# Nanobody mutations against a DUF2283 protein

The target is a bacterial DUF2283 domain-containing protein.

Target sequence: METIRATIEWTPEIDRFVLWNDDLAGRAFVPEPFGDVTDNLLLELDEHEQETGRIVGVELAILEFDRWDDLPKLDLLWQLPGQEPLPLDELLRREQRRLRQQVARAASPA

Starting nanobody, numbered sequentially along the chain: QVQLQESGGGLVQPGGSLRLSCAASGTIVRTNSMGWYRQAPGKERELVASIIPSGYLSYAESVEGRFTISRDNVKNTLYLQMNSLKPEDTAMYYCRDFRHDSWGQGTQVTVSS

Modelled complex:
Amino acid sequence: METIRATIEWTPEIDRFVLWNDDLAGRAFVPEPFGDVTDNLLLELDEHEQETGRIVGVELAILEFDRWDDLPKLDLLWQLPGQEPLPLDELLRREQRRLRQQVARAASPA
Amino acid sequence: QVQLQESGGGLVQPGGSLRLSCAASGTIVRTNSMGWYRQAPGKERELVASIIPSGYLSYAESVEGRFTISRDNVKNTLYLQMNSLKPEDTAMYYCRDFRHDSWGQGTQVTVSS
């Protein structure tokens, strides 16, 4: 099972979470839906716009995501900076809990 | 350092069209969540349109069907095509790179008969 370096792009204003494969930073890609139309794998394309089979990232509405059975089964471990590598589902569940807590605190008048 | 430069604003009659551009450097428009905001005098800045890495588009209800956000990977530029313009679309329009929380300086759009 391959380990890749990962980073998170969280954009709460548009309800968009992207888990980027940093080993493929800047690569061209095409979306492949795996649930709702806004939940996608980002599939790497080569210079001829052909799929390479590698995953550039995963994009979803993390706060409301509950279709865990639709999540792709990938043979990848995702390693955030300074953290242990995790399977995709474990990483997303942990980040969902964390972000839900952040949003709940921010809902207080500020 | 991210730099965003808007252009394409101007004075136009109701029903007219304008195309706004946001030239970017220090960031990659194709791979980032990007958006257009506007701010009318005396009002809060509001999100008008956004595009995410997959290409999924989102619009404020007030502009849906009239405005189109798009991007040009070769020019590293974000666009806002504005059709069927109304006086209430009059505002300063800003480009934003959500990934770096970066803003452009804005371009003025004035819709007046």

All structures and outcomes here are computed predictions, with no experimental confirmation.

## Pro53 to Ile, Ser54 to Gly

Consider Pro53 to Ile with Ser54 to Gly, which greatly improves predicted binding. In CDR2, Ile53 keeps proline's contacts with target Trp20 and Phe29 and also reaches Val18, Leu42 and Glu59. Unlike proline, it has a backbone NH, and its backbone hydrogen-bonds to target Glu59. Gly54 keeps its own backbone bond to that glutamate but gives up serine's side-chain bond and packing on target Pro31 and Asn40. Fuller hydrophobic packing plausibly helps, though neither mutation is tested alone. This variant becomes the baseline.

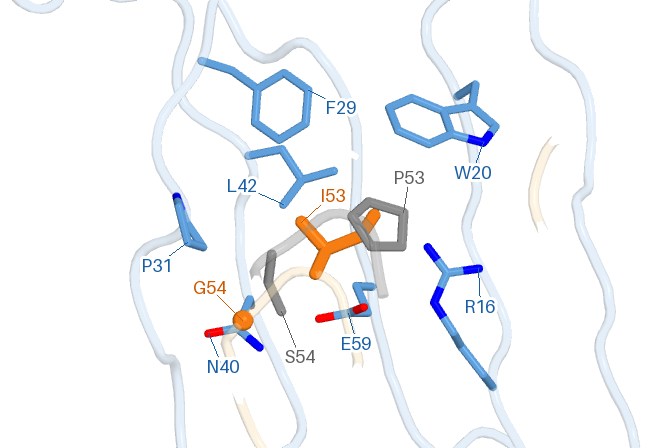
Pro53 to Ile and Ser54 to Gly (old side chains gray, new orange) near target Trp20, Phe29, Leu42 and Glu59 (blue). In every panel, a dashed line is a polar contact in that particular model; the text follows the consensus of the predictions, so the two can differ.

## Ser33 to Ala, Gly54 to Ala

Relative to the baseline, Ser33 to Ala with Gly54 to Ala weakens the predicted interaction. Ala33 in CDR1 rests against target Arg16, which serine only grazes, and Ala54 adds packing on target Pro31 and Asn40. These gains do not explain the decline, and the baseline stays.

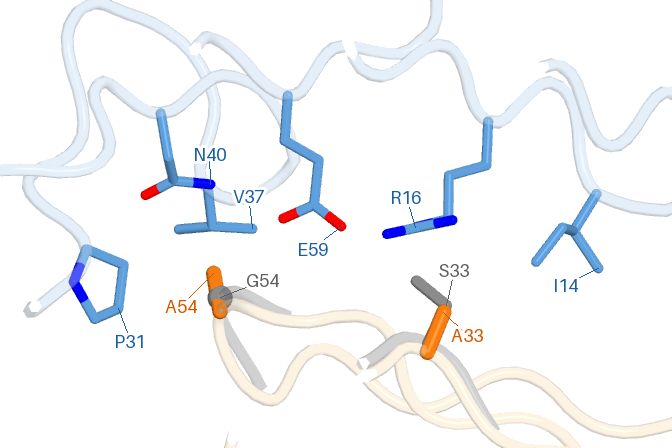
Ser33 to Ala and Gly54 to Ala near target Arg16, Pro31 and Asn40.

## Gly54 to Ser, Arg99 to Asn

Gly54 to Ser with Arg99 to Asn is a predicted regression. Serine regains its side-chain bond to target Glu59, but Ile53 loses its backbone bond there. In CDR3, the shorter Asn99 still hydrogen-bonds to target Glu9 yet no longer reaches Trp20. Either loss could contribute.

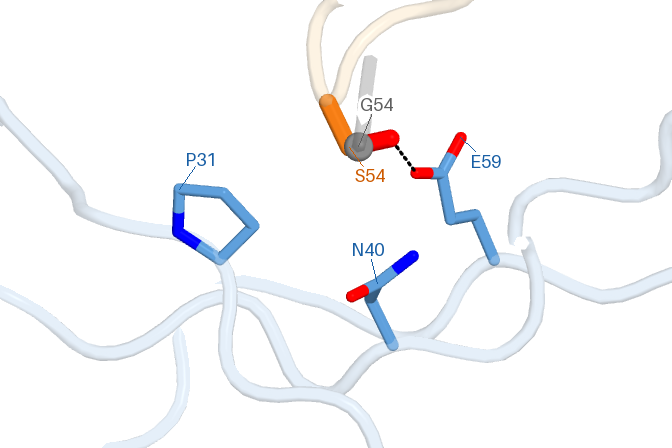
Gly54 to Ser near target Pro31, Asn40 and Glu59.

## Ile52 to Leu, Ile53 to Trp, Phe98 to Thr, Arg99 to Ile

Consider these four mutations, which greatly worsen predicted binding. No reliable bound arrangement emerges. Tryptophan may be too bulky for the site Ile53 fills, and Thr98 lacks the ring that lies against target Thr11 and Ile14, but the causes cannot be separated.

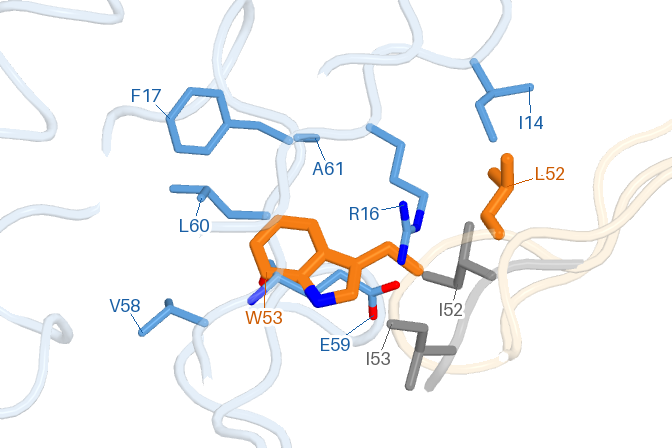
Ile52 to Leu and Ile53 to Trp, laid onto the earlier pose, near target Arg16, Phe17 and Glu59.

## Ile53 to Tyr, Gly54 to Met

Compared with the baseline, Ile53 to Tyr with Gly54 to Met gives a weaker modelled interaction. The binder shifts. Tyr53 touches target Arg16 and Phe29 and hydrogen-bonds to Glu59, but loses Val18, Trp20 and Leu42, while Met54 finds no lasting partner. The larger side chains appear unable to settle into the hydrophobic patch.

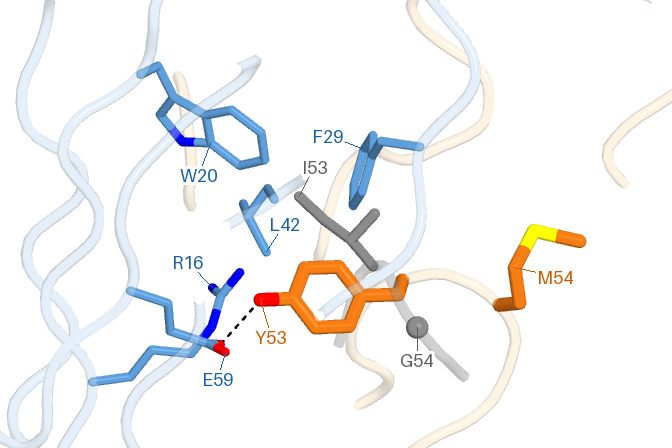
Ile53 to Tyr and Gly54 to Met near target Arg16, Phe29 and Glu59, with the old binder laid onto the new pose.

## Ser50 to Val, Gly54 to Leu

Ser50 to Val with Gly54 to Leu is a large predicted step back, leaving the binder's placement uncertain. In the baseline, Ser50 only brushes target Ile14, while Gly54 brings its backbone close to target Glu59. Leucine may crowd that approach.

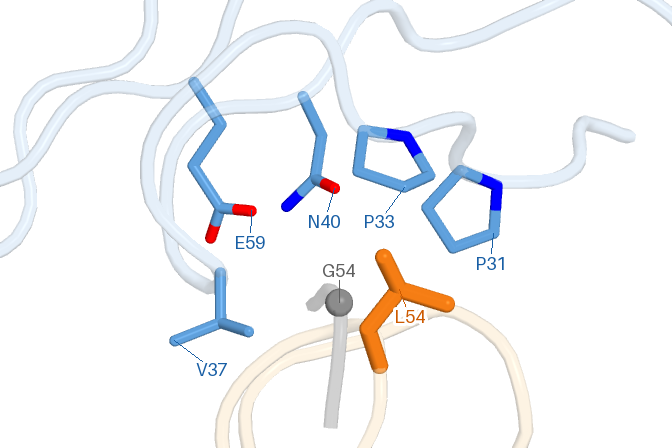
Gly54 to Leu near target Pro31, Asn40 and Glu59.

## Arg30 to Gly, Ile52 to Pro, Phe98 to Gly, Arg99 to His

Consider this combination, which is expected to bind far more weakly. The complex cannot be placed with confidence. The glycines remove Arg30's side chain, which bonds to the backbone of target Phe29, and the Phe98 ring. Proline may also distort CDR2 where Ile52 meets target Arg16, Thr38 and Glu59.

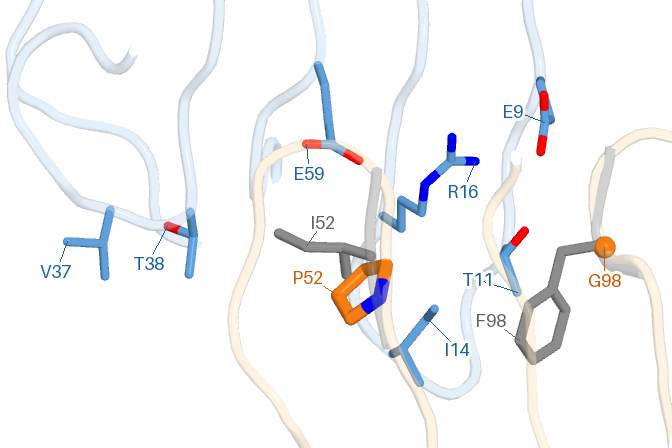
Ile52 to Pro and Phe98 to Gly, laid onto the earlier pose, near target Thr11, Ile14 and Arg16.

## Arg30 to Val, Arg99 to Tyr

Relative to the baseline, Arg30 to Val with Arg99 to Tyr makes the predicted interaction much weaker, with no dependable pose. Valine cannot supply Arg30's side-chain hydrogen bond. Tyrosine puts a rigid, neutral ring where flexible, positive Arg99 lies along target Glu9 and Trp20, a setting that plausibly suits arginine better.

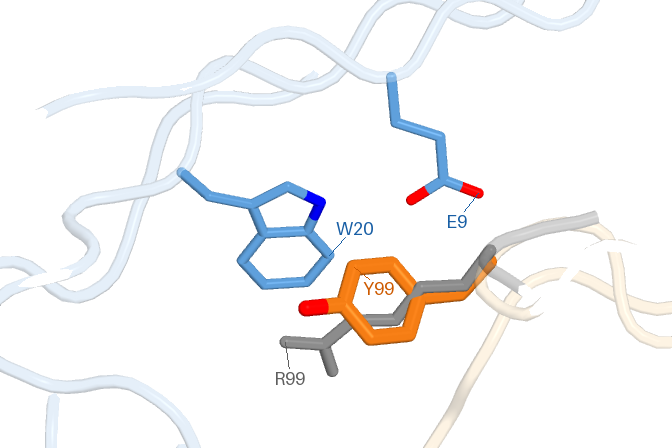
Arg99 to Tyr near target Glu9 and Trp20.

## Arg96 to Lys, Phe98 to Leu

Arg96 to Lys with Phe98 to Leu is a large predicted regression, and the binder finds no convincing placement. Both CDR3 mutations look conservative. However, lysine may not reproduce arginine's salt bridge with target Glu13, and leucine lacks a flat face to set against target Thr11 and Ile14.

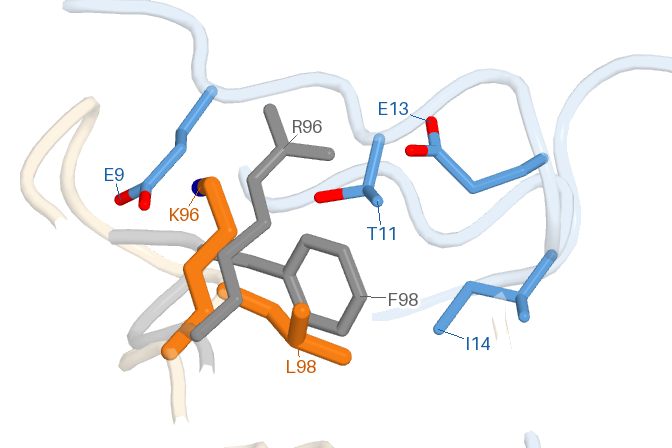
Arg96 to Lys and Phe98 to Leu near target Thr11, Glu13 and Ile14.

## Thr31 to Leu, Ser50 to Ile, Tyr56 to Ala, Arg99 to Leu

Consider these mutations together, which worsen computed binding. Leu31 keeps the contact with target Phe29, and Ile50 gains packing on target Ile14. However, Ala56 hardly reaches target Val37 and Thr38, which tyrosine covers, and Leu99 holds target Glu9 but loses Trp20. The losses seem to outweigh the gain.

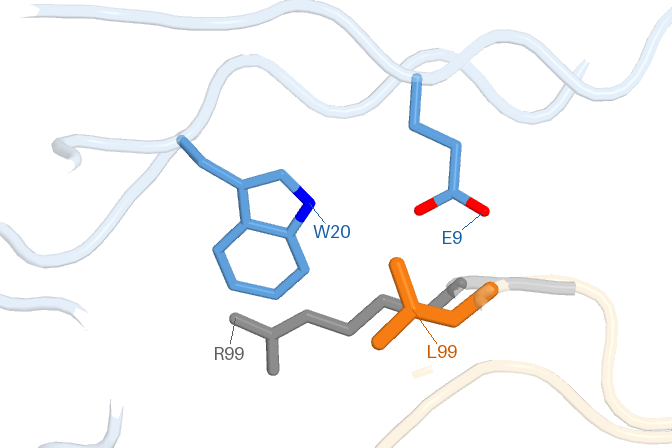
Arg99 to Leu near target Glu9 and Trp20.

## Ser33 to Trp, Ile52 to Leu, Gly54 to Thr, Phe98 to Thr

Against the baseline, this set makes the predicted interaction far weaker and yields no trustworthy pose. Ser33 sits just at the edge of target Ile14, Arg16 and Glu59, possibly leaving too little room for tryptophan. Position 54 also gains bulk and position 98 loses its ring, so no single cause stands out.

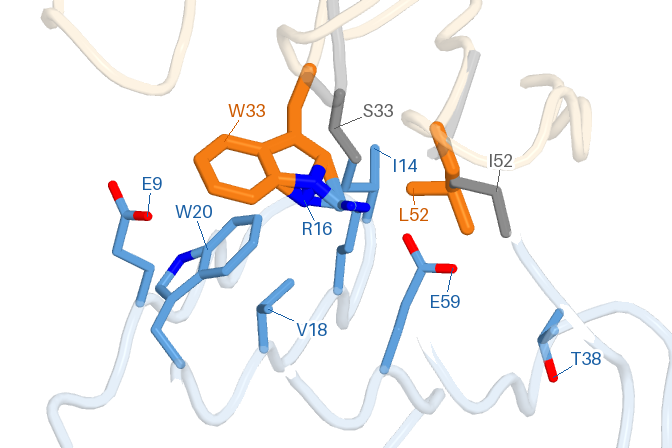
Ser33 to Trp and Ile52 to Leu near target Ile14, Arg16 and Glu59.

## Ile53 to Ala, Gly54 to Ser, Tyr56 to Arg, Ser58 to Phe

This variant is a large predicted regression. The smaller Ala53 loses target Val18, Leu42 and its packing on Glu59, and Arg56 loses target Val37. The binder shifts: Phe58 takes over target Ile14 from Phe98, and Arg96 loses its salt bridge to target Glu13. A new bridge from Arg99 to target Asp22 apparently does not compensate.

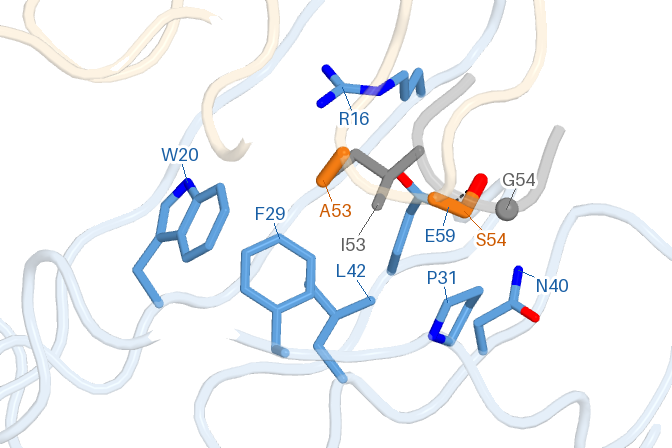
Ile53 to Ala and Gly54 to Ser near target Trp20, Phe29, Leu42 and Glu59.

## Val29 to Ile, Ile53 to Ala, Gly54 to Ser, Ser58 to Phe

Consider this related set, which worsens predicted binding. Ile29 makes no stable contact, and Ala53 packs only against target Trp20. The pose moves again, with Phe58 replacing Phe98 at target Ile14 and Arg99 leaving target Glu9. Keeping Tyr56 and the Arg96 salt bridge may explain why this decline is milder than the previous one.

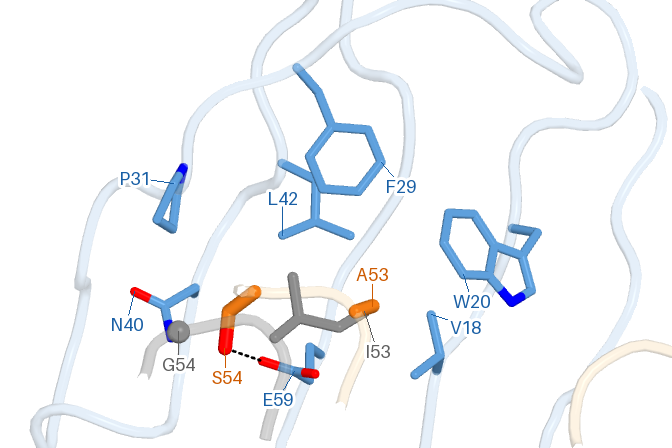
Ile53 to Ala and Gly54 to Ser near target Val18, Trp20 and Leu42.

## Gly54 to Leu, Tyr56 to His

Relative to the baseline, Gly54 to Leu with Tyr56 to His weakens the modelled interaction sharply. Histidine offers a smaller, more polar ring for target Val37 and Thr38. Both Leu54 variants lack a reliable pose, which suggests crowding near target Glu59, although each carries a second mutation.

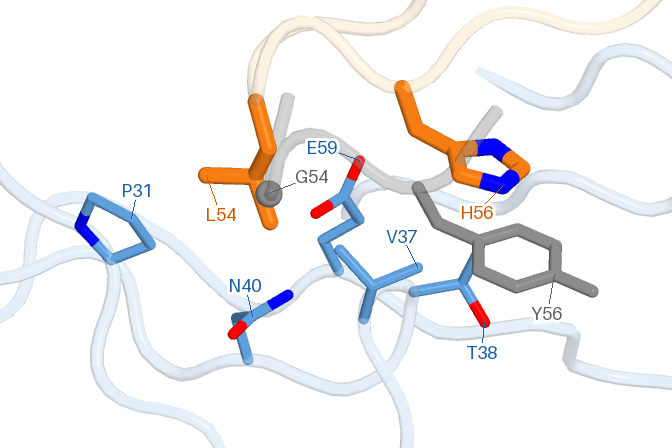
Gly54 to Leu and Tyr56 to His near target Val37, Thr38 and Glu59.

## Phe98 to Ile, Arg99 to His

Phe98 to Ile with Arg99 to His is a large predicted setback. Ile98 keeps target Thr11 but loses Ile14. His99 still touches target Glu9 and Trp20, though it is mostly uncharged. Lost aromatic coverage and positive charge may both matter, but the modest contact changes hardly account for the size of the drop.

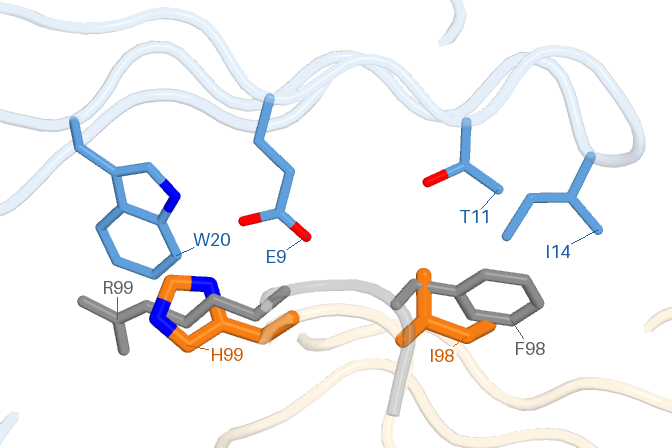
Phe98 to Ile and Arg99 to His near target Glu9, Thr11, Ile14 and Trp20.

## Ile28 to Asn, Thr31 to His

Consider Ile28 to Asn with Thr31 to His, which improves predicted binding. In CDR1, His31 keeps threonine's contact with target Phe29 and adds Ala28, plausibly because its ring covers more surface. Neither residue at binder position 28 engages the target steadily, but an indirect contribution remains possible. This variant becomes the baseline.

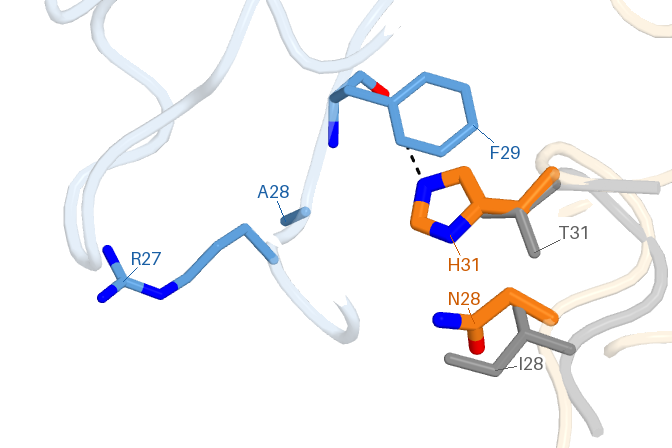
Ile28 to Asn and Thr31 to His near target Arg27, Ala28 and Phe29.

## Val29 to Ile, Arg30 to Phe, Ile52 to Thr, Leu57 to Thr

Relative to the new baseline, these mutations strengthen the predicted interaction. Ile29, Phe30 and Thr57 make no persistent target contact, and the replaced Arg30 only skims target Ala28. Thr52, branched like isoleucine but smaller, keeps target Arg16 while losing Thr38 and Glu59. The contacts do not explain the gain. All four mutations are kept.

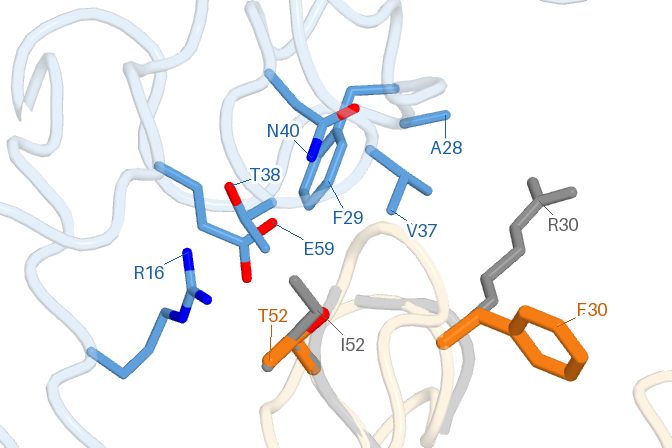
Arg30 to Phe and Ile52 to Thr near target Arg16, Ala28, Phe29 and Thr38.

## The resulting design

This last variant is the best overall, with a confidently modelled interface and far better predicted binding than the starting nanobody.

Final sequence: QVQLQESGGGLVQPGGSLRLSCAASGTNIFHNSMGWYRQAPGKERELVASITIGGYTSYAESVEGRFTISRDNVKNTLYLQMNSLKPEDTAMYYCRDFRHDSWGQGTQVTVSS

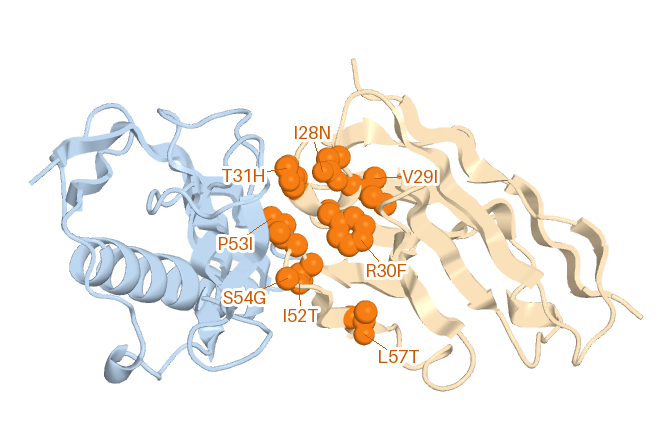
The whole final complex, with the target pale blue, the binder pale orange and side chains that differ from the start as orange spheres.

## What this target wants

The predictions favor a CDR2 with a medium-sized, branched hydrophobe, Ile53, against target Trp20, Phe29 and Leu42. Next to it they favor Gly54, with both backbones hydrogen-bonded to target Glu59. Thr52 suffices against target Arg16, and aromatic Tyr56 covers target Thr38. In CDR1, the His31 ring rests on target Phe29.

In CDR3, they favor Arg96 paired with target Glu13, the Phe98 ring across target Thr11 and Ile14, and a long, positive Arg99 along target Glu9 and Trp20.

They disfavor alanine or large aromatics at binder position 53, added bulk at 54, and replacement of Tyr56 or these CDR3 residues, even by similar side chains. Because every variant combines mutations, these preferences are inferred from patterns across the variants.